LptE minibinder: working through the mutants one at a time

Two arginines give this site its character: they sit close together on the target and offer positive charge to whatever docks there. The target is the LPS-assembly lipoprotein LptE from Burkholderiales, a protein that helps deliver lipopolysaccharide to the bacterial outer membrane. The binder is a 69-residue minibinder. Every structure and every verdict below comes from computation; nobody has measured the binding.

Target sequence: MTLRRRAVLSLASAAALGPLAGCGFHLRQAPTFAFKKIYLNGAPASTLAAELRRNLQAGTGLQVTRELSQRDSSDVILDILQDQRERIVLGYNTNGQVREFQLRVRVRFSLRTPDDREILPSTELLLQQDQSYDESLALAKEQEAQLIYRNLQSDVVQQILRRLAAVRTI
Starting binder sequence: SLEKKIAAVERFSRLFEEGKKLKTRKEIDKVLYELSKIEEEVAEEIDDEDFYYYIHYYYNYAQEYLLKL

The arginines are the target's Arg71 and Arg112. In the starting model, the binder's Asp29, on helix 2, forms salt bridges with both. Around it on the same helix, Lys26 pairs with the target's Asp72, Arg25 with Asp79, and Tyr33 lies against Glu67 and Leu68. Helix 3 covers a second region, where the binder's Tyr52, His56, Tyr59 and Gln63 meet the target's loop 42–46 and the strand residues 80–83. Each mutant below is compared with the template, meaning the best design so far. The template changes only when a mutant is predicted to be better.

Problem: Does Gln63→Glu improve predicted binding, or is it a liability?
Solution: It's a liability, with a large predicted loss. In the template, helix 3's Gln63 hydrogen-bonds to the backbone of the target's Ile80 and packs against Leu81. Glu63 keeps the Leu81 contact but loses the hydrogen bond. The likely reason is that a charged carboxylate is a poor stand-in for a neutral amide here. The template stays as it was.

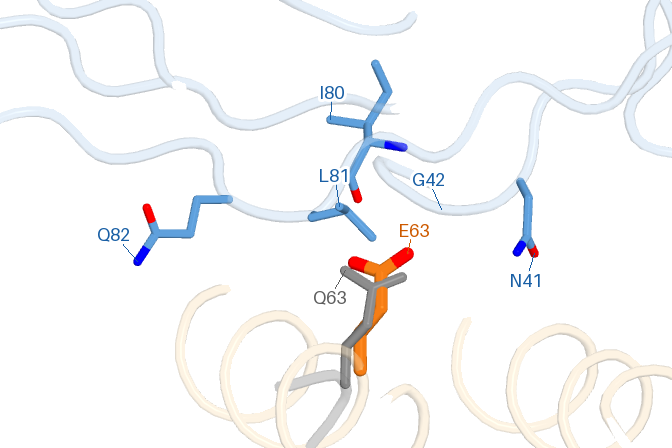
Binder substitution Gln63→Glu near target residues Asn41, Gly42, Ile80, Leu81 and Gln82, with the old side chain gray, the new one orange and the target blue. Throughout, dashed lines are the polar contacts of just the one model drawn; the text follows the consensus of the predictions, so the two can differ.

Problem: Does Glu64→Trp cost us anything in predicted binding to the target?
Solution: No real cost; predicted binding holds about level. Position 64, on helix 3, has no steady target contact as Glu, and the much larger Trp finds none either. The one recorded change is elsewhere: the binder's Tyr52 loses its hydrogen bond to the backbone of the target's Ser46. Bulk that touches nothing probably has little to offer. The substitution is not carried forward.

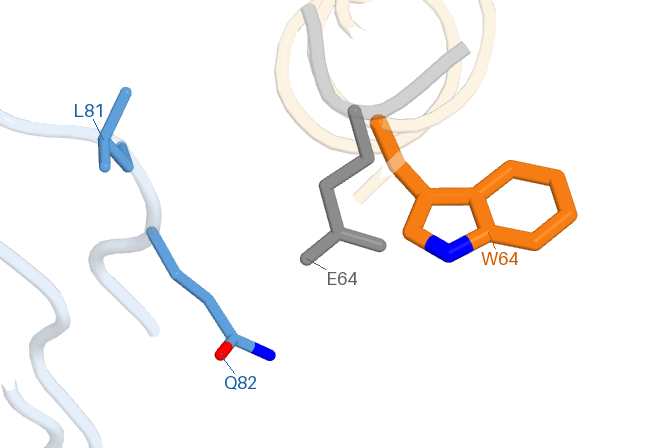
Binder substitution Glu64→Trp, drawn with target residues Leu81 and Gln82.

Problem: Can I order Glu39→Leu without worrying about losing predicted binding?
Solution: No, binding is expected to drop, by a plain margin. Glu39, on helix 2, only grazes the target's Ala45, whereas Leu39 packs against Pro44. That looks like a gain, but the neighbors shift. The binder's Tyr59 trades Gly42 for Pro44, Tyr52 trades the backbone of Ser46 for that of Pro44, and His56 loses its hydrogen bond to the Asp83 backbone. The new greasy contact probably doesn't repay that disturbance. The template is unchanged.

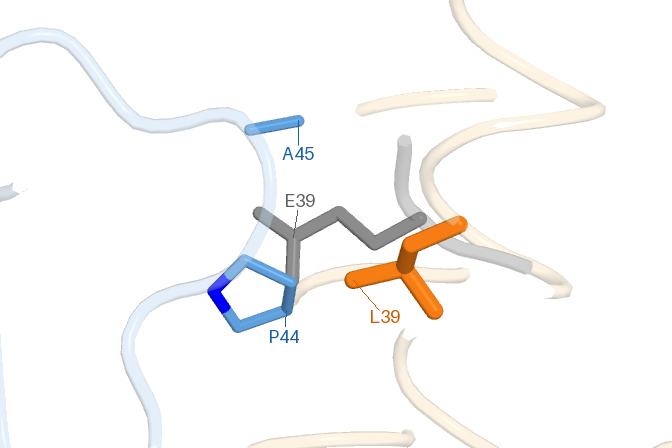
Binder substitution Glu39→Leu beside target residues Pro44 and Ala45.

Problem: I'd be very thankful if you could tell me whether the Ser36→Leu variant is predicted to lose or gain affinity relative to the template.
Solution: It loses affinity, and the predicted loss is large. Ser36, on helix 2, makes no steady target contact; Leu36 packs on the target's Gly42 and Pro44. Meanwhile the binder's Tyr59 comes off Gly42, His56 no longer packs on Asp83, and Tyr52 loses its hydrogen bond to the Ser46 backbone. The larger side chain may be crowding out contacts that were already good. The template keeps Ser36.

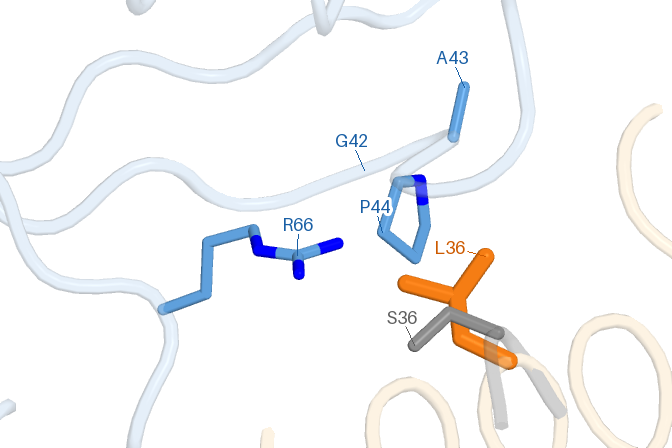
Binder substitution Ser36→Leu near target residues Gly42, Ala43, Pro44 and Arg66.

Problem: Does Tyr33→Glu improve predicted binding, or is it a liability?
Solution: It's a liability, and a large one by prediction. On helix 2, Tyr33 packs against the target's Glu67 and Leu68 and hydrogen-bonds to Glu67. With Glu33, the model no longer settles on a trustworthy binding arrangement, so there are no new contacts to read. Losing the aromatic ring is a reasonable suspect. The template keeps Tyr33.

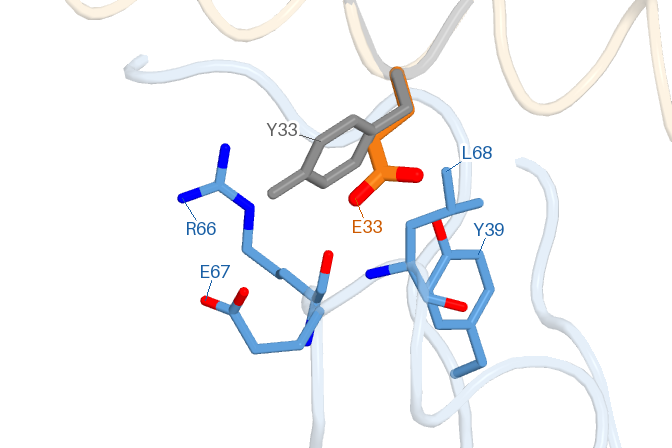
Binder substitution Tyr33→Glu, laid onto the earlier design's pose, with target residues Tyr39, Arg66, Glu67 and Leu68.

Problem: Does Tyr59→Asp cost us anything in predicted binding to the target?
Solution: Yes, some binding is lost in the prediction, by a plain margin. Tyr59, on helix 3, packs on the target's Gly42; Asp59 makes only slight contact with Ala43. The binder's Gln63 swaps its hydrogen bond to the Ile80 backbone for one to Asn41, and Arg25 stops packing on Arg112. Leu67 does gain packing on Asp79. A short, charged side chain probably can't replace the surface of a tyrosine ring. The template stands.

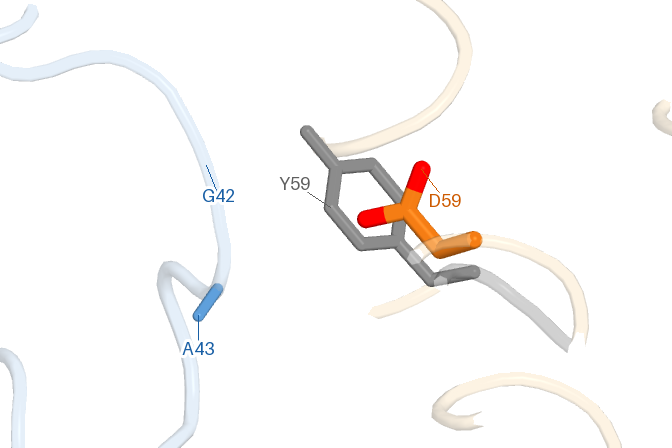
Binder substitution Tyr59→Asp near target residues Gly42 and Ala43.

Problem: Can I order Asp29→Asn without worrying about losing predicted binding?
Solution: No, binding likely drops, and the predicted drop is large. Asp29 is the helix 2 residue that forms salt bridges with the target's Arg71 and Arg112 and packs on Arg71. Asn is nearly the same size but carries no charge, and the model offers no dependable pose for it. The missing negative charge is the natural explanation. The template keeps Asp29.

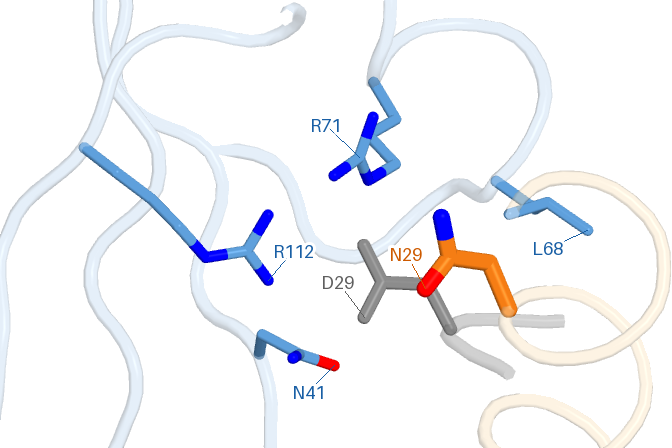
Binder substitution Asp29→Asn with target residues Asn41, Leu68, Arg71 and Arg112.

Problem: I'd be very thankful if you could tell me whether the Asp29→Gln variant is predicted to lose or gain affinity relative to the template.
Solution: It loses affinity, again by a large predicted margin. Gln reaches farther than Asn but is just as neutral, and once more the binding arrangement can't be modelled with confidence. The same two salt bridges, to the target's Arg71 and Arg112, are at stake. Extra length evidently doesn't make up for the lost charge, which fits the Asn result. Asp29 remains.

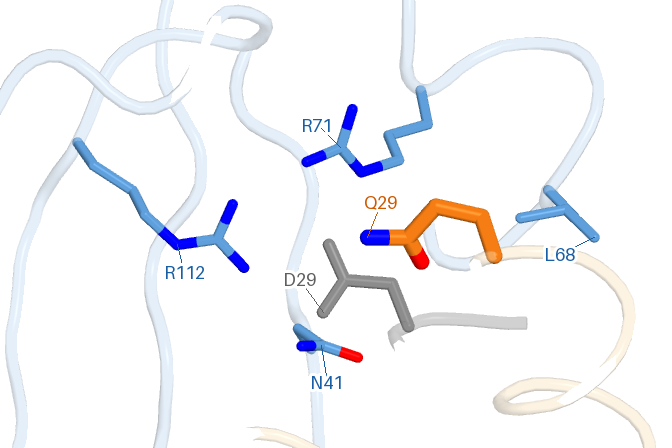
Binder substitution Asp29→Gln with target residues Asn41, Leu68, Arg71 and Arg112.

Problem: Does Lys26→Leu + Glu39→Lys improve predicted binding, or is it a liability?
Solution: It's a liability, with a large predicted loss and no reliable pose. Both substitutions are on helix 2. Lys26 forms a salt bridge with the target's Asp72, which Leu cannot do; Glu39 makes only marginal contact with Ala45. Loss of the Lys26 charge may contribute, but the two changes arrive together, so the blame can't be divided. Neither is carried forward.

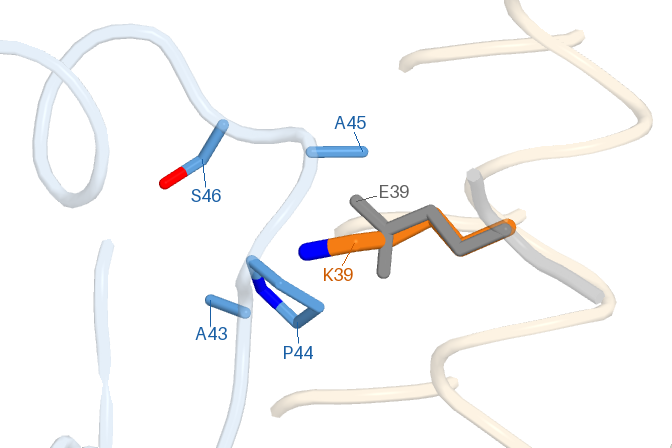
Binder substitution Glu39→Lys, from the double mutant, with target residues Ala43, Pro44, Ala45 and Ser46.

Problem: Does Tyr33→Gln cost us anything in predicted binding to the target?
Solution: Yes, a great deal of binding is lost in the prediction. This time there are contacts to read. Gln33 still packs on the target's Leu68 and hydrogen-bonds to Tyr39 and to the backbone of Arg66, but the tyrosine's contacts with Glu67 are gone. Since hydrogen bonds alone don't rescue the position, the aromatic ring seems to be what counts, as the Glu mutant also suggests. Tyr33 stays.

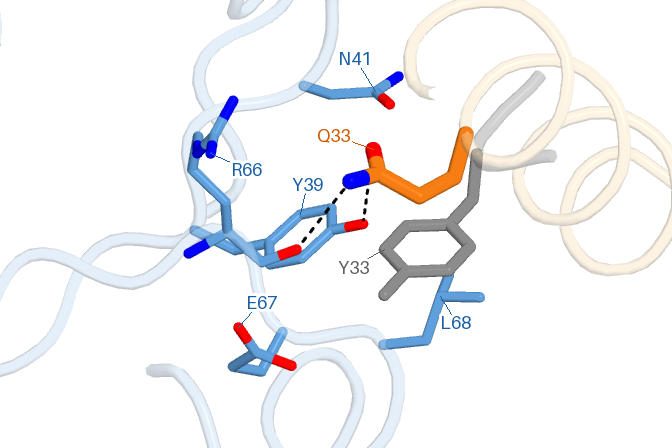
Binder substitution Tyr33→Gln with target residues Tyr39, Asn41, Arg66, Glu67 and Leu68.

Problem: Can I order Arg11→Glu + Leu32→Asn without worrying about losing predicted binding?
Solution: Yes, binding should improve, by a plain predicted margin. Residue 11, on helix 1, touches nothing on the target before or after, and residue 32, on helix 2, stays at the fringe of Asn41. The gains are elsewhere in the binder: Glu39 hydrogen-bonds to the Ala45 backbone, Tyr59 to the Gly42 backbone, and Gln63 to Asn41. Tyr52 loses the Ser46 backbone and Leu69 loses Leu81. The contacts don't show which substitution helps. Both join the template.

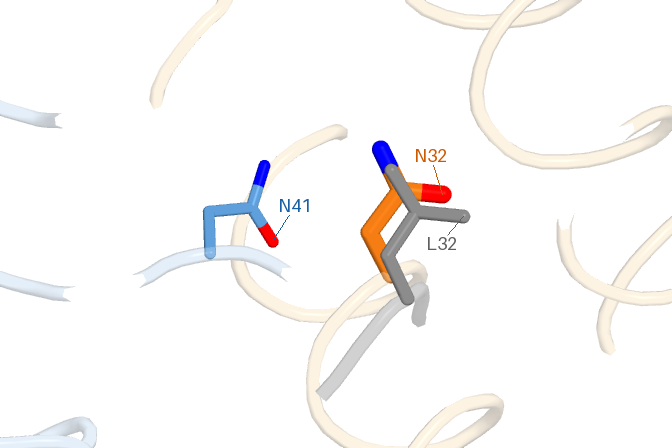
Binder substitution Leu32→Asn, from the double mutant, beside target residue Asn41.

Problem: I'd be very thankful if you could tell me whether the Tyr33→Trp variant is predicted to lose or gain affinity relative to the template.
Solution: Neither gain nor loss of note; the prediction is about level. In the current template, Tyr33 packs on the target's Leu68. Trp33 does the same and adds a hydrogen bond to the Arg66 backbone, while the binder's Leu67 packs on Asp79. One aromatic side chain apparently substitutes for another, unlike Glu or Gln. Without a gain, Trp is not adopted.

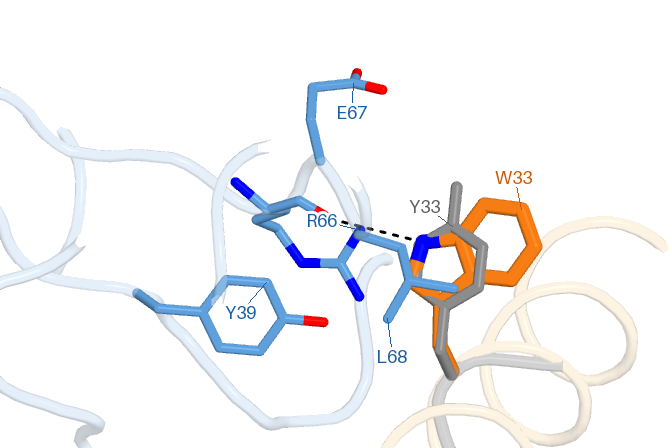
Binder substitution Tyr33→Trp with target residues Tyr39, Arg66, Glu67 and Leu68.

Problem: Does Tyr59→Val + Gln63→Lys improve predicted binding, or is it a liability?
Solution: It's a liability, with a large predicted loss. Tyr59 had packed on the target's Gly42 and Ala43 and hydrogen-bonded to the Gly42 backbone; Val59 has no steady contact. Gln63 had hydrogen-bonded to Asn41 and the Ile80 backbone; Lys63 merely skims Gly42 and Ala43. Both replacements give up polar contacts, but this pair can't say which matters more. The template keeps Tyr59 and Gln63.

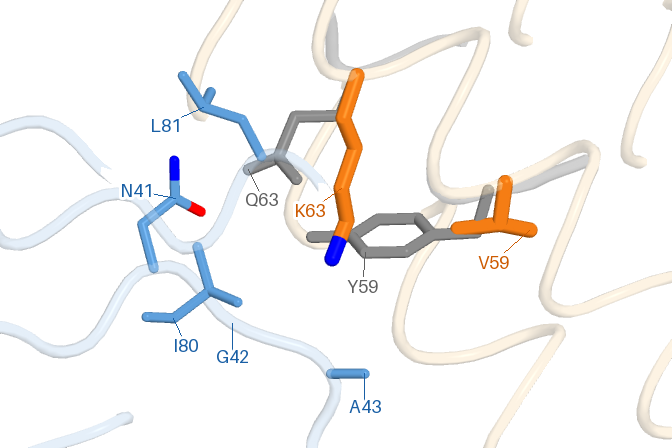
Binder substitutions Tyr59→Val and Gln63→Lys with target residues Asn41, Gly42, Ala43, Ile80 and Leu81.

Problem: Does Phe12→Met cost us anything in predicted binding to the target?
Solution: No, it gains binding in the prediction, by a plain margin. Residue 12, on helix 1, has no steady contact with the target as either Phe or Met. The only recorded gain is the binder's Glu64 packing on the target's Leu81, which hardly accounts for the improvement, so the cause stays open. Met12 joins the template.

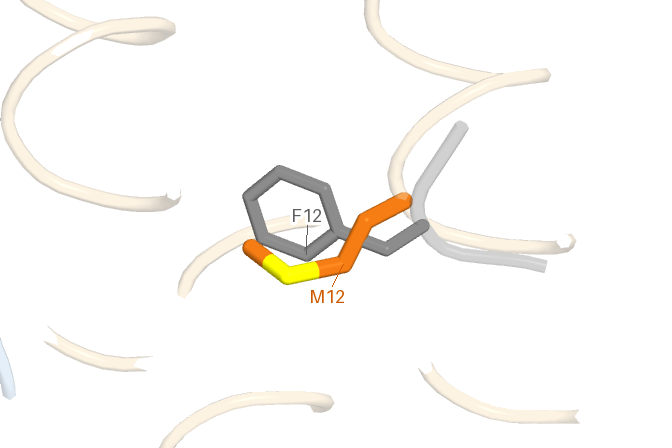
Binder substitution Phe12→Met, where no target residue is close enough to be drawn.

Problem: Can I order Tyr59→Val on its own without worrying about losing predicted binding?
Solution: No, binding likely drops, and by a large predicted margin. Val59 again loses the packing on the target's Gly42 and Ala43 and the hydrogen bond to the Gly42 backbone. Ser36, Asn60 and Glu64 of the binder pick up new hydrogen bonds, yet these don't compensate. Val is probably too small, and it has no hydroxyl. So this substitution is damaging without any help from Lys63, whose own effect remains unknown. Tyr59 stays.

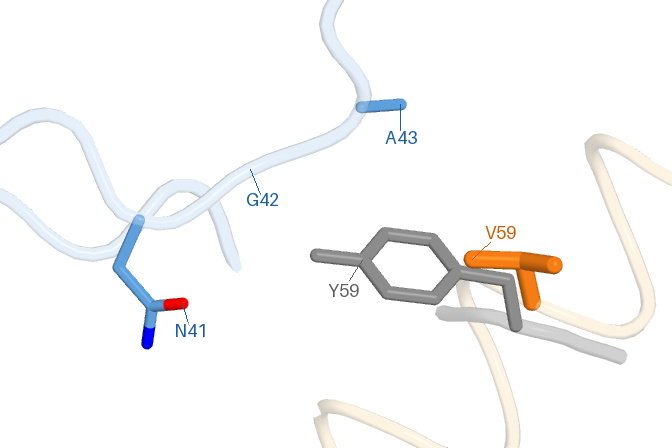
Binder substitution Tyr59→Val with target residues Asn41, Gly42 and Ala43.

Problem: I'd be very thankful if you could tell me whether the Asn60→Phe variant is predicted to lose or gain affinity relative to the template.
Solution: It gains affinity, by a plain predicted margin. Asn60, on helix 3, only skirts the target's strand residues 80–83. Phe60 packs on Ile80, Leu81, Gln82 and Asp83, and on Ala43 too. The binder's Glu64 gives up Leu81 and a salt bridge with Arg108, while Arg25 regains its salt bridge with Asp79. The broad, nonpolar ring probably suits this surface better than a small amide. Phe60 joins the template.

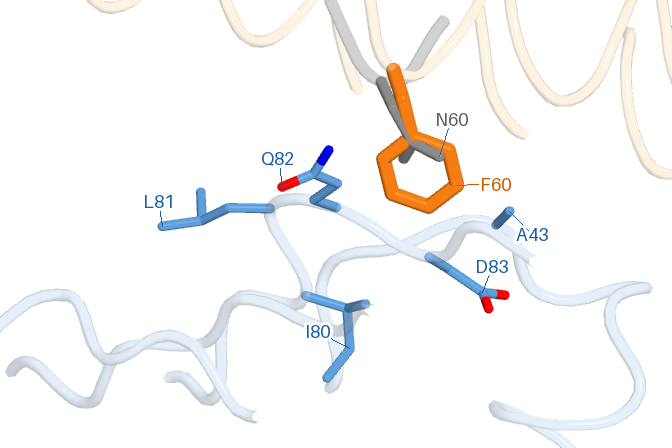
Binder substitution Asn60→Phe with target residues Ala43, Ile80, Leu81, Gln82 and Asp83.

Problem: Does Asn32→Phe improve predicted binding, or is it a liability?
Solution: Neither; it's neutral by prediction. Asn32 lies at the edge of the target's Asn41, and Phe32 packs on it properly. The binder's Ser36 also gains a hydrogen bond to Arg66, and Gln63 packs on Leu81. None of this shifts the verdict, perhaps because a polar Asn41 offers little to a greasy ring. Asn32 is kept.

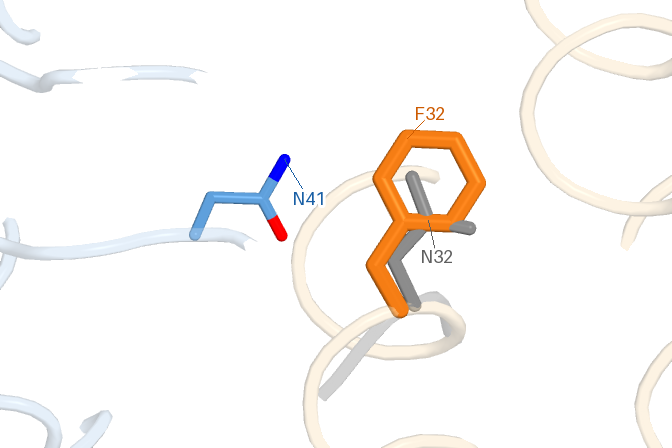
Binder substitution Asn32→Phe beside target residue Asn41.

The best design overall therefore carries Arg11→Glu, Phe12→Met, Leu32→Asn and Asn60→Phe, and it is predicted to bind far better than the starting design.

Final binder sequence: SLEKKIAAVEEMSRLFEEGKKLKTRKEIDKVNYELSKIEEEVAEEIDDEDFYYYIHYYYFYAQEYLLKL

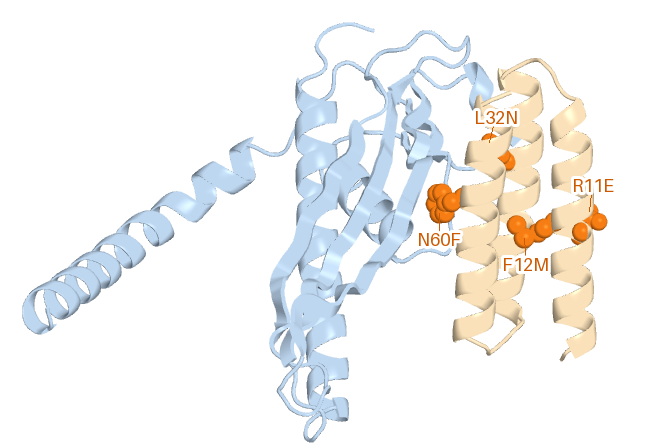
The whole final complex, with the target pale blue, the binder pale orange and the side chains that differ from the start shown as orange spheres.

What does this target want from a binder? The predictions favor a negative charge at position 29, facing the target's Arg71 and Arg112; neutral Asn and Gln both fail there. Position 33 wants an aromatic ring against Leu68: Tyr and Trp serve equally, while Glu and Gln do not. Position 59 favors Tyr, which packs on Gly42 and Ala43 and hydrogen-bonds to the Gly42 backbone; Asp and Val both lose. Position 60 rewards a large aromatic over the strand residues 80–83. Position 63 favors Gln over Glu, with Lys tested only alongside a harmful partner.

The predictions also advise against filling space for its own sake. Leu at 36 or 39 gains packing on Pro44 but upsets neighboring contacts, and Trp at 64 adds nothing. Position 32 tolerates Phe as well as Asn. Keeping Lys26 opposite Asp72 looks sensible, though it was only changed together with Glu39. Finally, substitutions away from the interface can matter: Phe12→Met helps by prediction, for reasons the contacts leave unexplained.